# Side-chain swaps in a minibinder against the molecular chaperone Tir

Our target is the molecular chaperone Tir, from the Bacteroidota/Chlorobiota group.

Target sequence: MAATRTEEDLDTFQTISNWLGDIGLITTKTDPEDALFVVEDEERGISNLVIDCEDPIVEIQQAIMGVPEGADTEHLFERLLQMNGALVHGAFVLSEDGTQIRFRDTLRLATLDLEELRGTINALHFGLEEYGDELIDLRRSLD

Starting binder sequence: EESDEELYERYERYRRRQRRRRRRWEESDDGGRPSKAEIIRDAQEANAGDDEDDEPLSALEARMALKRYRRRRRR

All the structures and binding effects we discuss are predicted by computation, and none is measured.

## Step 1: p.Tyr14Ile and p.Ala43Leu

We begin with paired swaps. Binder Tyr14, in helix 1, hydrogen-bonds to target Ser47, while Ala43, in helix 2, just grazes target Val38, Asn48 and Val50.

This variant is expected to be a weaker binder, so the starting design remains the incumbent, our best so far. The variant cannot be placed reliably on the target. Perhaps leucine crowds a tight space, or the lost hydroxyl matters; we cannot separate the effects.

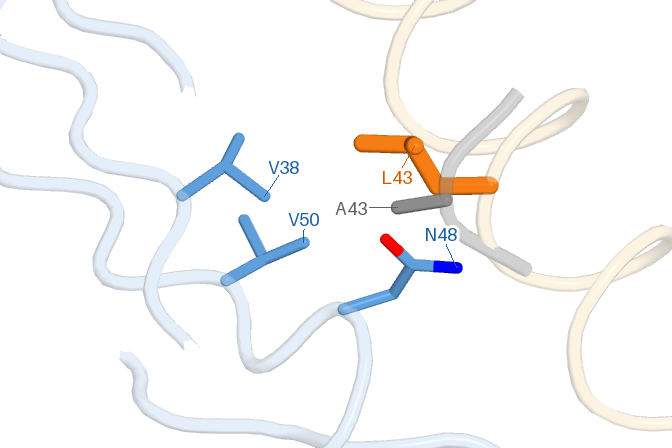
Here is p.Ala43Leu, old side chain gray and new one orange, with target Val38, Asn48 and Val50 in blue. These views use one predicted model apiece and draw its polar contacts as dashes; the text goes by what most predictions agree on, which may be fewer bonds.

## Step 2: p.Ala43Leu and p.Gln44Ile

Now the same leucine comes with isoleucine next door. Binder Gln44 rests against target Arg102 and makes a backbone hydrogen bond to target Gln100.

Again we expect a weaker binder, and the incumbent stays. The bound arrangement is uncertain. Leucine 43 is common to both variants, which makes crowding a reasonable suspicion, but neither tests it alone.

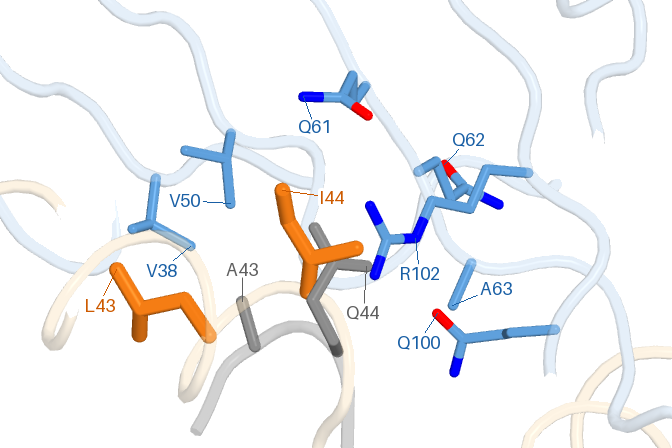
The swaps p.Gln44Ile and p.Ala43Leu appear with target Val38, Val50, Gln100 and Arg102.

## Step 3: p.Lys67Phe

Over in helix 3, binder Lys67 forms a salt bridge with target Glu129. What happens with an aromatic ring here?

Predicted binding is about the same, so we keep lysine. Phenylalanine lies against target Arg44, Gly45, Leu128 and Glu129, but the salt bridge disappears, as does the one from binder Arg63 to that glutamate. New packing may roughly repay the lost attraction.

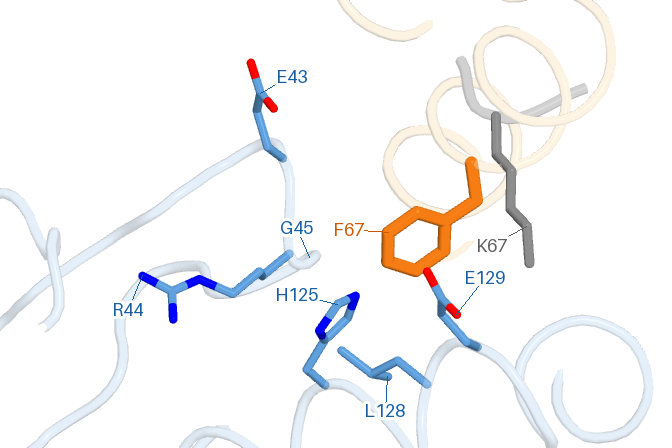
We see p.Lys67Phe beside target Arg44, Gly45, Leu128 and Glu129.

## Step 4: p.Arg70Leu

Further along helix 3, binder Arg70 pairs with target Glu43. Leucine removes its charge.

The variant is expected to bind about as well as the incumbent, which stays. Leucine finds no lasting contact with the target, suggesting that this salt bridge contributes little, as is common for charge pairs exposed to water.

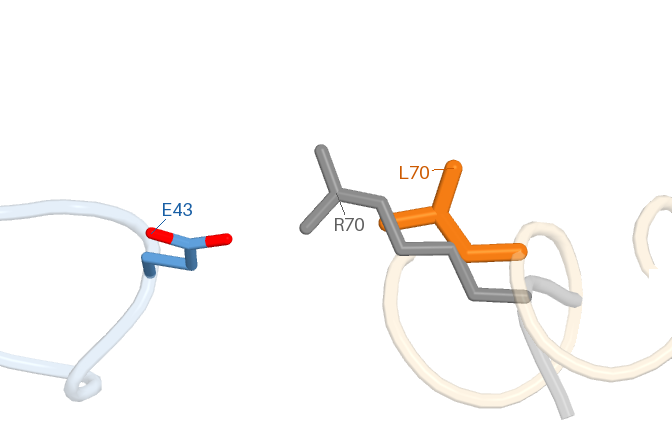
This view shows p.Arg70Leu with target Glu43.

## Step 5: p.Lys36Leu

Next, leucine goes into helix 2. Binder Lys36 lies against target Asp34 and Glu54 and makes salt bridges with Asp52 and Glu54.

The expectation is a much weaker binder, and we keep lysine. No dependable placement emerges. The likely reason is that a cluster of carboxylates needs a positive partner, and leucine offers it only hydrocarbon.

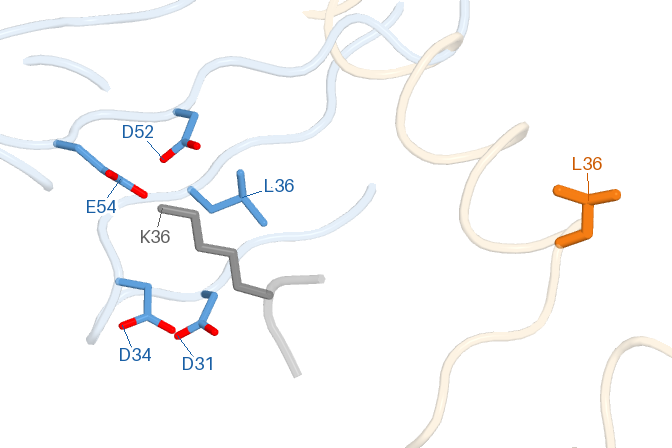
Laid onto the incumbent's pose, p.Lys36Leu appears with target Asp34, Asp52 and Glu54.

## Step 6: p.Trp25Phe

Binder Trp25, in helix 1, leans on target Lys29. Phenylalanine is also aromatic, but smaller.

We expect essentially unchanged binding, and tryptophan stays. The new ring still meets target Lys29, so either aromatic seems able to cover the lysine's long side chain.

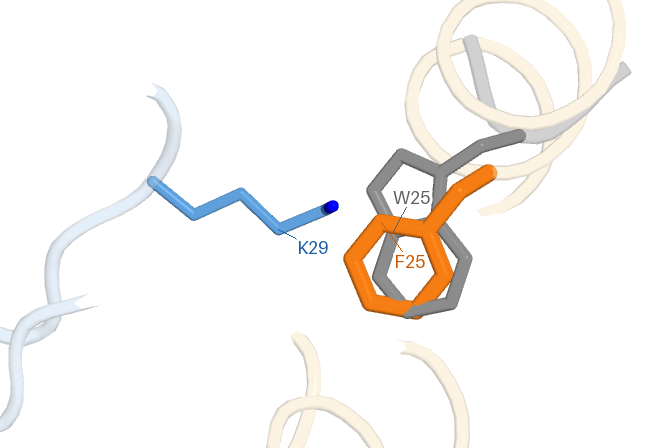
Target Lys29 is drawn beside p.Trp25Phe.

## Step 7: p.Lys36Phe

We return to binder Lys36, the partner of target Asp52 and Glu54, this time with phenylalanine.

This is expected to be a far weaker binder than the incumbent, and we leave it behind. Its position on the target is unresolved. A larger hydrophobic surface apparently replaces the positive charge no better than leucine does.

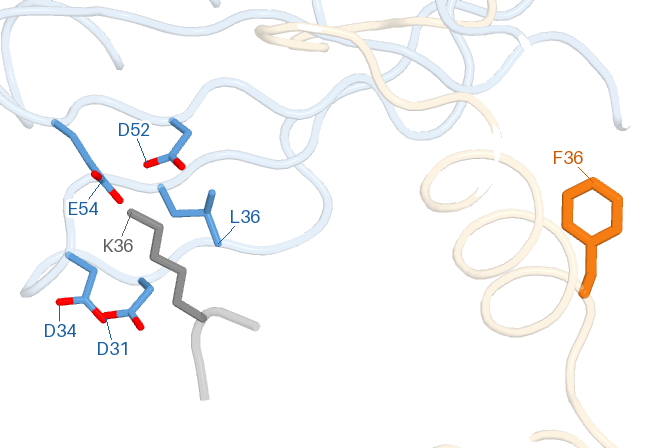
Here p.Lys36Phe is overlaid on the incumbent's pose, near target Asp34, Asp52 and Glu54.

## Step 8: p.Arg68Met

Binder Arg68, in helix 3, makes a salt bridge with target Asp133. Methionine is similarly flexible but neutral.

Expected binding hardly moves, so the incumbent stands. Methionine has no persistent target partner, and binder Met64 loses its contact with target Gly132. This salt bridge, too, looks dispensable.

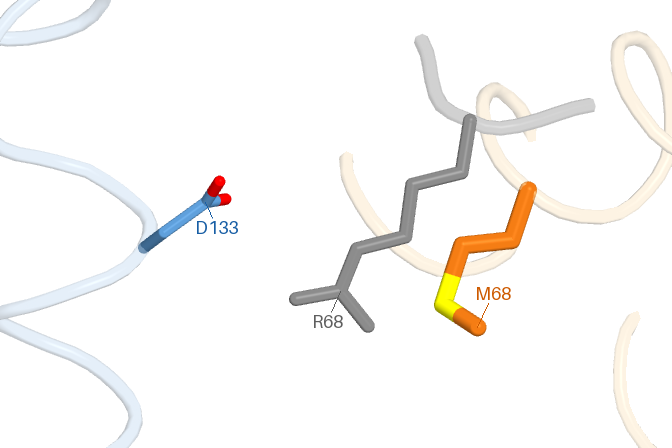
The swap p.Arg68Met is shown with target Asp133.

## Step 9: p.Gln44Asn

Here we shorten binder Gln44 by a methylene. Recall that it touches target Arg102 and has a backbone hydrogen bond to Gln100.

The result is expected to be a comparable binder, and glutamine stays. Asparagine keeps the backbone bond, hydrogen-bonds to target Gln61 and touches Ala63 instead of Arg102. That looks like an even exchange.

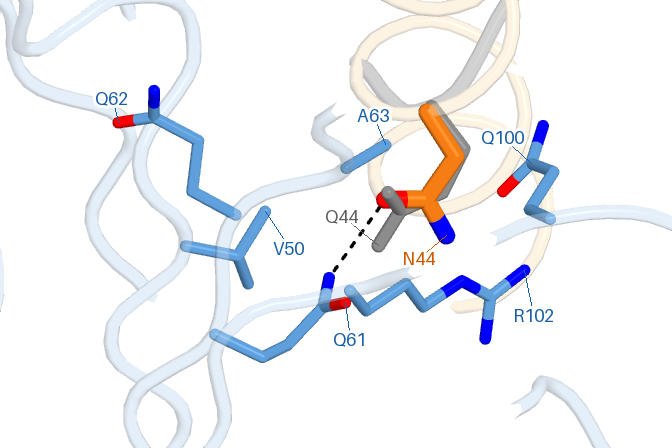
Around p.Gln44Asn are target Gln61, Ala63, Gln100 and Arg102.

## Step 10: p.Asn47Val

Binder Asn47 sits in the loop after helix 2. It nestles against target Ser47 and Ala63, hydrogen-bonds to their backbones, and makes further hydrogen bonds with Ser47 and Asn48.

With valine, we expect a weaker binder, so asparagine remains. We have no trustworthy pose to inspect, but valine's side chain cannot donate or accept hydrogen bonds, and losing that network is the probable cost.

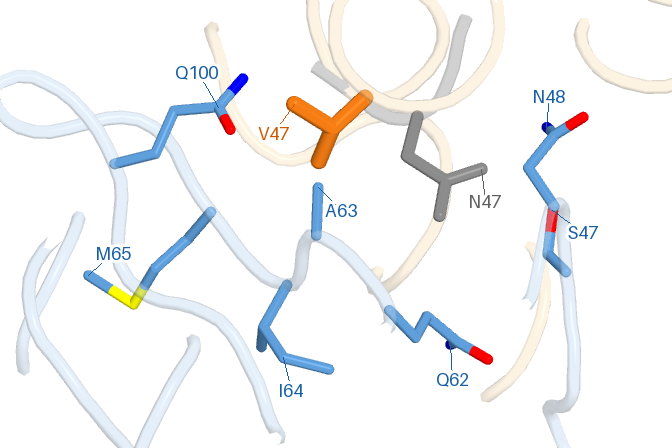
We see p.Asn47Val among target Ser47, Asn48 and Ala63.

## Step 11: p.Lys36His and p.Met64Lys

Histidine now replaces binder Lys36, opposite target Asp52 and Glu54. Meanwhile lysine replaces binder Met64, which reaches from helix 3 to target Gly132, Asp133 and Ile136.

Together they are expected to make a much weaker binder, and neither is kept. The complex is too uncertain to read contacts from. Histidine is short and mostly neutral, so the result fits the other losses of Lys36, although Lys64 may contribute.

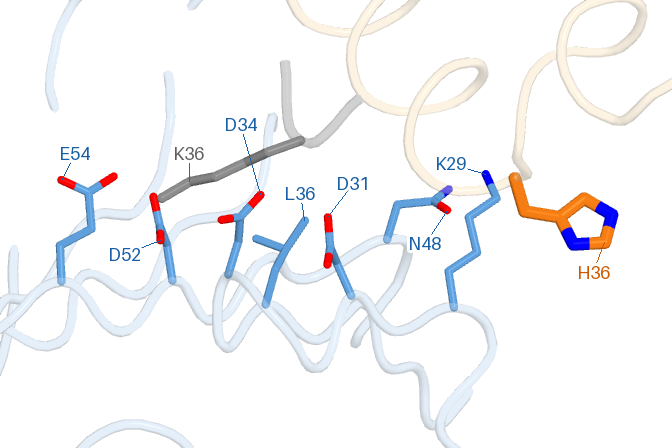
Superimposed on the incumbent's pose, p.Lys36His is shown with target Asp34, Asp52 and Glu54.

## Step 12: p.Pro34Asp

Binder Pro34, in the loop leading into helix 2, only brushes target Asp31.

The aspartate variant is expected to be a weaker binder, so proline stays. With no reliable placement, we can only infer why: the new charge may repel target Asp31, or the loop may need proline's stiffness.

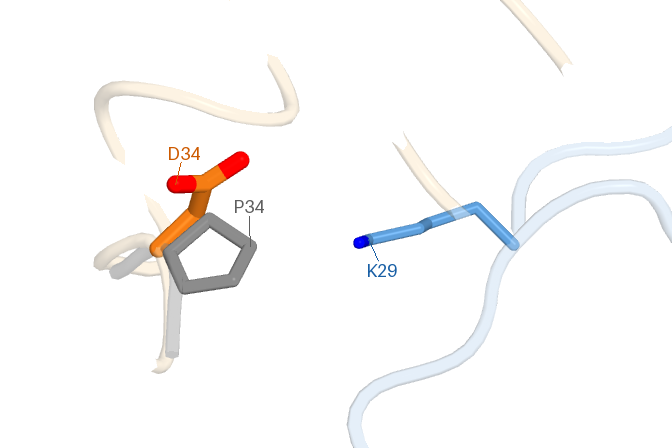
This close-up shows p.Pro34Asp with target Lys29.

## Step 13: p.Glu61Ser

Back in helix 3, binder Glu61 rests against target Ile136. Serine is shorter and uncharged.

We expect neither a stronger nor a weaker binder, and retain the incumbent. Serine scarcely reaches target Ile136, but binder Glu55 gains a salt bridge to target Arg140, and binder Pro56 meets target Arg139. These may offset the reduced packing.

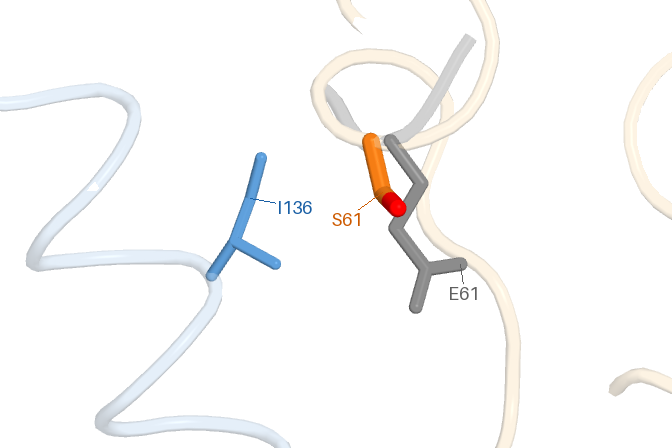
Target Ile136 appears alongside p.Glu61Ser.

## Step 14: p.Asn47Glu and p.Arg63Glu

Both swaps introduce glutamate. Binder Asn47 hydrogen-bonds with target Ser47, Asn48 and Ala63. Binder Arg63, in helix 3, bonds to the backbone of target Glu43, touches Gly45 and pairs with Glu129.

A weaker binder is expected, and the incumbent holds. No clear binding arrangement emerges. Glutamate lacks asparagine's side-chain donor, and at binder position 63 it could repel target Glu129. Either change might be responsible.

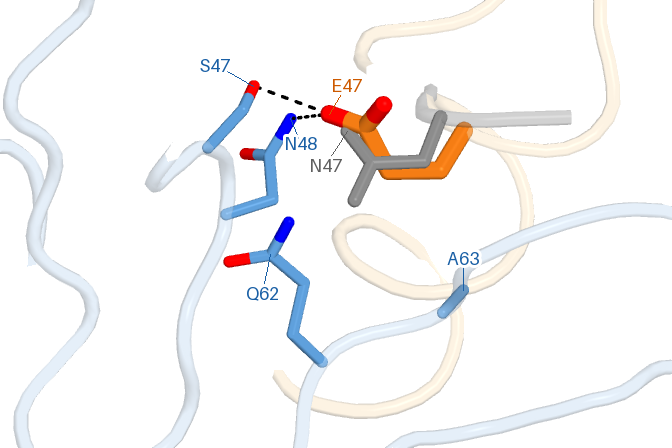
The swap p.Asn47Glu is drawn with target Ser47, Asn48, Gln62 and Ala63.

## Step 15: p.Met64Ala

Now we trim binder Met64 to a methyl group. The methionine lies along a target helix, against Gly132, Asp133 and Ile136.

This variant is expected to be a stronger binder, and it becomes the incumbent. Alanine only skims target Asp133 and Ile136, so its own contacts do not explain the gain. Elsewhere, binder Gln18 hydrogen-bonds to target Asn48, binder Arg33 pairs with target Asp31, and binder Lys36 settles against target Asp52. Removing bulk may let the whole binder seat itself better.

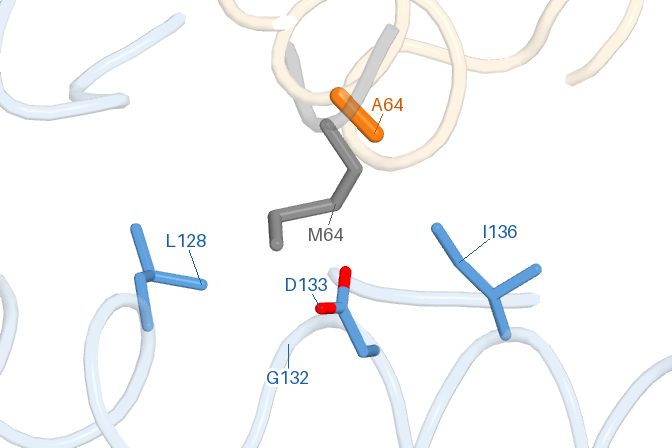
Here is p.Met64Ala with target Leu128, Gly132, Asp133 and Ile136.

## Step 16: p.Arg63Trp

With Ala64 in place, binder Arg63 touches target Arg44 and Gly45 and forms a salt bridge with Glu129. We exchange it for tryptophan.

We expect a stronger binder, so Trp63 joins Ala64 in the incumbent. Tryptophan spreads across target Arg44, Gly45, Leu128 and Glu129 and hydrogen-bonds to the backbone at Glu42 and Glu43. An indole combines a broad face with a hydrogen-bond donor, which plausibly outweighs the lost salt bridge.

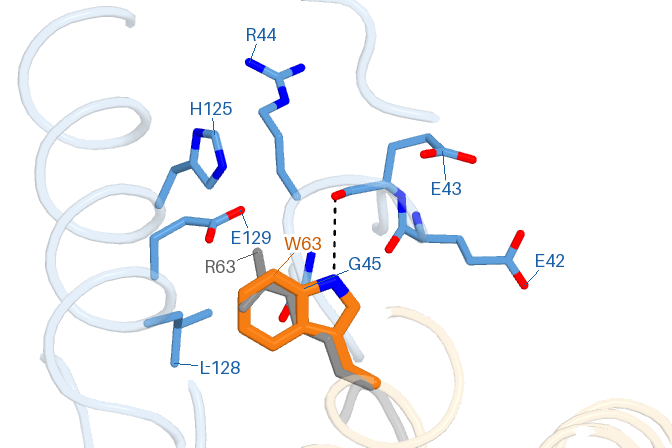
Target Glu42, Glu43, Arg44, Gly45, Leu128 and Glu129 surround p.Arg63Trp.

## Step 17: p.Ala48Tyr and p.Asp50Leu

Binder Ala48 and Asp50 lie in the loop between helices 2 and 3, and neither contacts the target consistently.

The pair is expected to give a much stronger binder, and both swaps enter the incumbent. Tyrosine lies against target Met65, Gly66 and Gln100, and hydrogen-bonds to Gln100. Leucine finds no steady partner, while binder Ala43 gains contact with target Val38. The ring's new footprint is a tempting explanation, but removing aspartate could also reshape the loop or ease repulsion from this acidic target. The credit belongs to the pair.

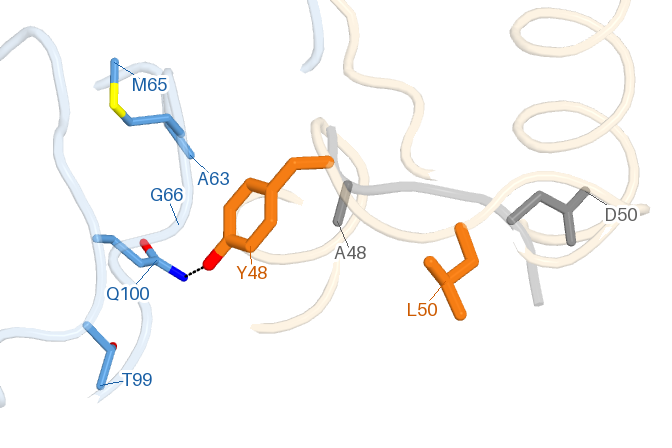
We see p.Ala48Tyr and p.Asp50Leu with target Met65, Gly66 and Gln100.

## Step 18: p.Gln44Phe and p.Arg70Lys

In this incumbent, binder Gln44 touches and hydrogen-bonds to target Arg102. Binder Arg70 makes salt bridges with target Glu42 and Glu43.

Predicted binding stays about level, so neither swap is carried forward. Phenylalanine contacts target Val50, Gln61, Ala63 and Arg102, and lysine keeps only the Glu43 bridge. Among other shifts, binder Trp25 and Asp42 both let go of target Lys29. Gains and losses may simply cancel.

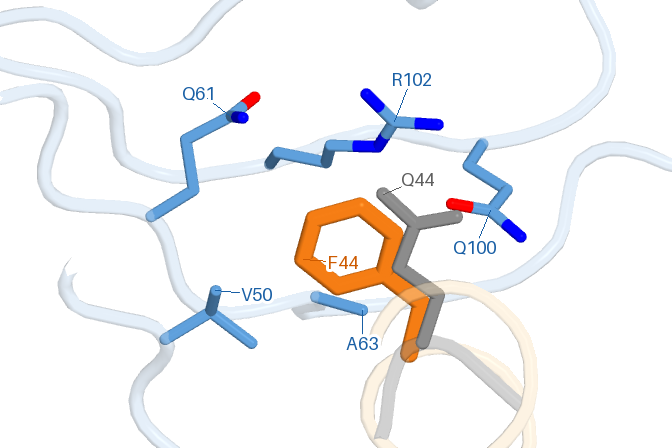
This view places p.Gln44Phe with target Val50, Gln61, Ala63 and Arg102.

## Step 19: p.Leu66Tyr

Binder Leu66, in helix 3, sits against target Glu42. Tyrosine adds bulk and a hydroxyl.

The variant is expected to be a much weaker binder, and leucine stays. Tyrosine instead touches and hydrogen-bonds to target Glu43. Elsewhere, binder Arg10 comes close to the like-charged target Arg140, and binder Gln44 loses its packing against target Arg102. The ring may shift the binder unfavorably, though the local contacts do not explain so large a loss.

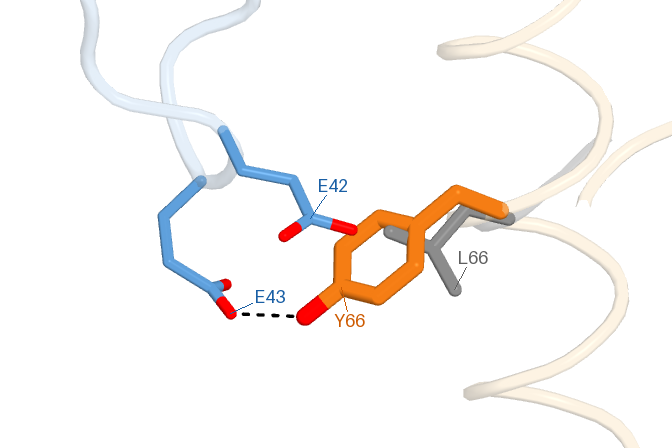
The swap p.Leu66Tyr appears beside target Glu42 and Glu43.

## The design with p.Ala48Tyr, p.Asp50Leu, p.Arg63Trp and p.Met64Ala

Our best design carries these four swaps. It is expected to be a much stronger binder than the starting design, and its interface is modelled with confidence.

Final binder sequence: EESDEELYERYERYRRRQRRRRRRWEESDDGGRPSKAEIIRDAQEANYGLDEDDEPLSALEAWAALKRYRRRRRR

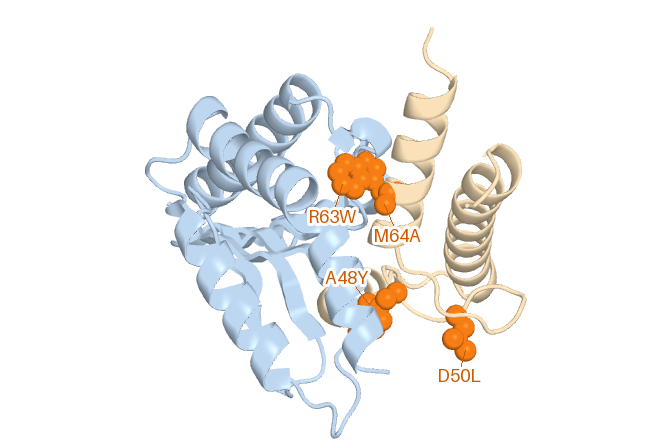
The whole complex shows the target in pale blue and the binder in pale orange, with changed side chains as orange spheres.

So what does this target want? The predictions favor lysine at binder position 36, facing target Asp52 and Glu54, and asparagine at 47, hydrogen-bonding around target Ser47, Asn48 and Ala63. In helix 3, they favor tryptophan at 63, which combines packing with backbone hydrogen bonds, beside a small alanine at 64. In the binder's loop, they favor Tyr48 together with Leu50, the ring reaching target Met65, Gly66 and Gln100. Binder Ile39, Ile40 and Leu60 supply hydrophobic contacts, though no step tests them.

Binder positions 25, 44, 61, 67, 68 and 70 each tolerate at least one alternative, with no predicted gain. The predictions argue against removing the charge at 36, or putting valine at 47, aspartate at 34 or tyrosine at 66. Less certainly, because those swaps come in pairs, they also disfavor leucine at 43, isoleucine at 14 or 44, and glutamate at 47 or 63.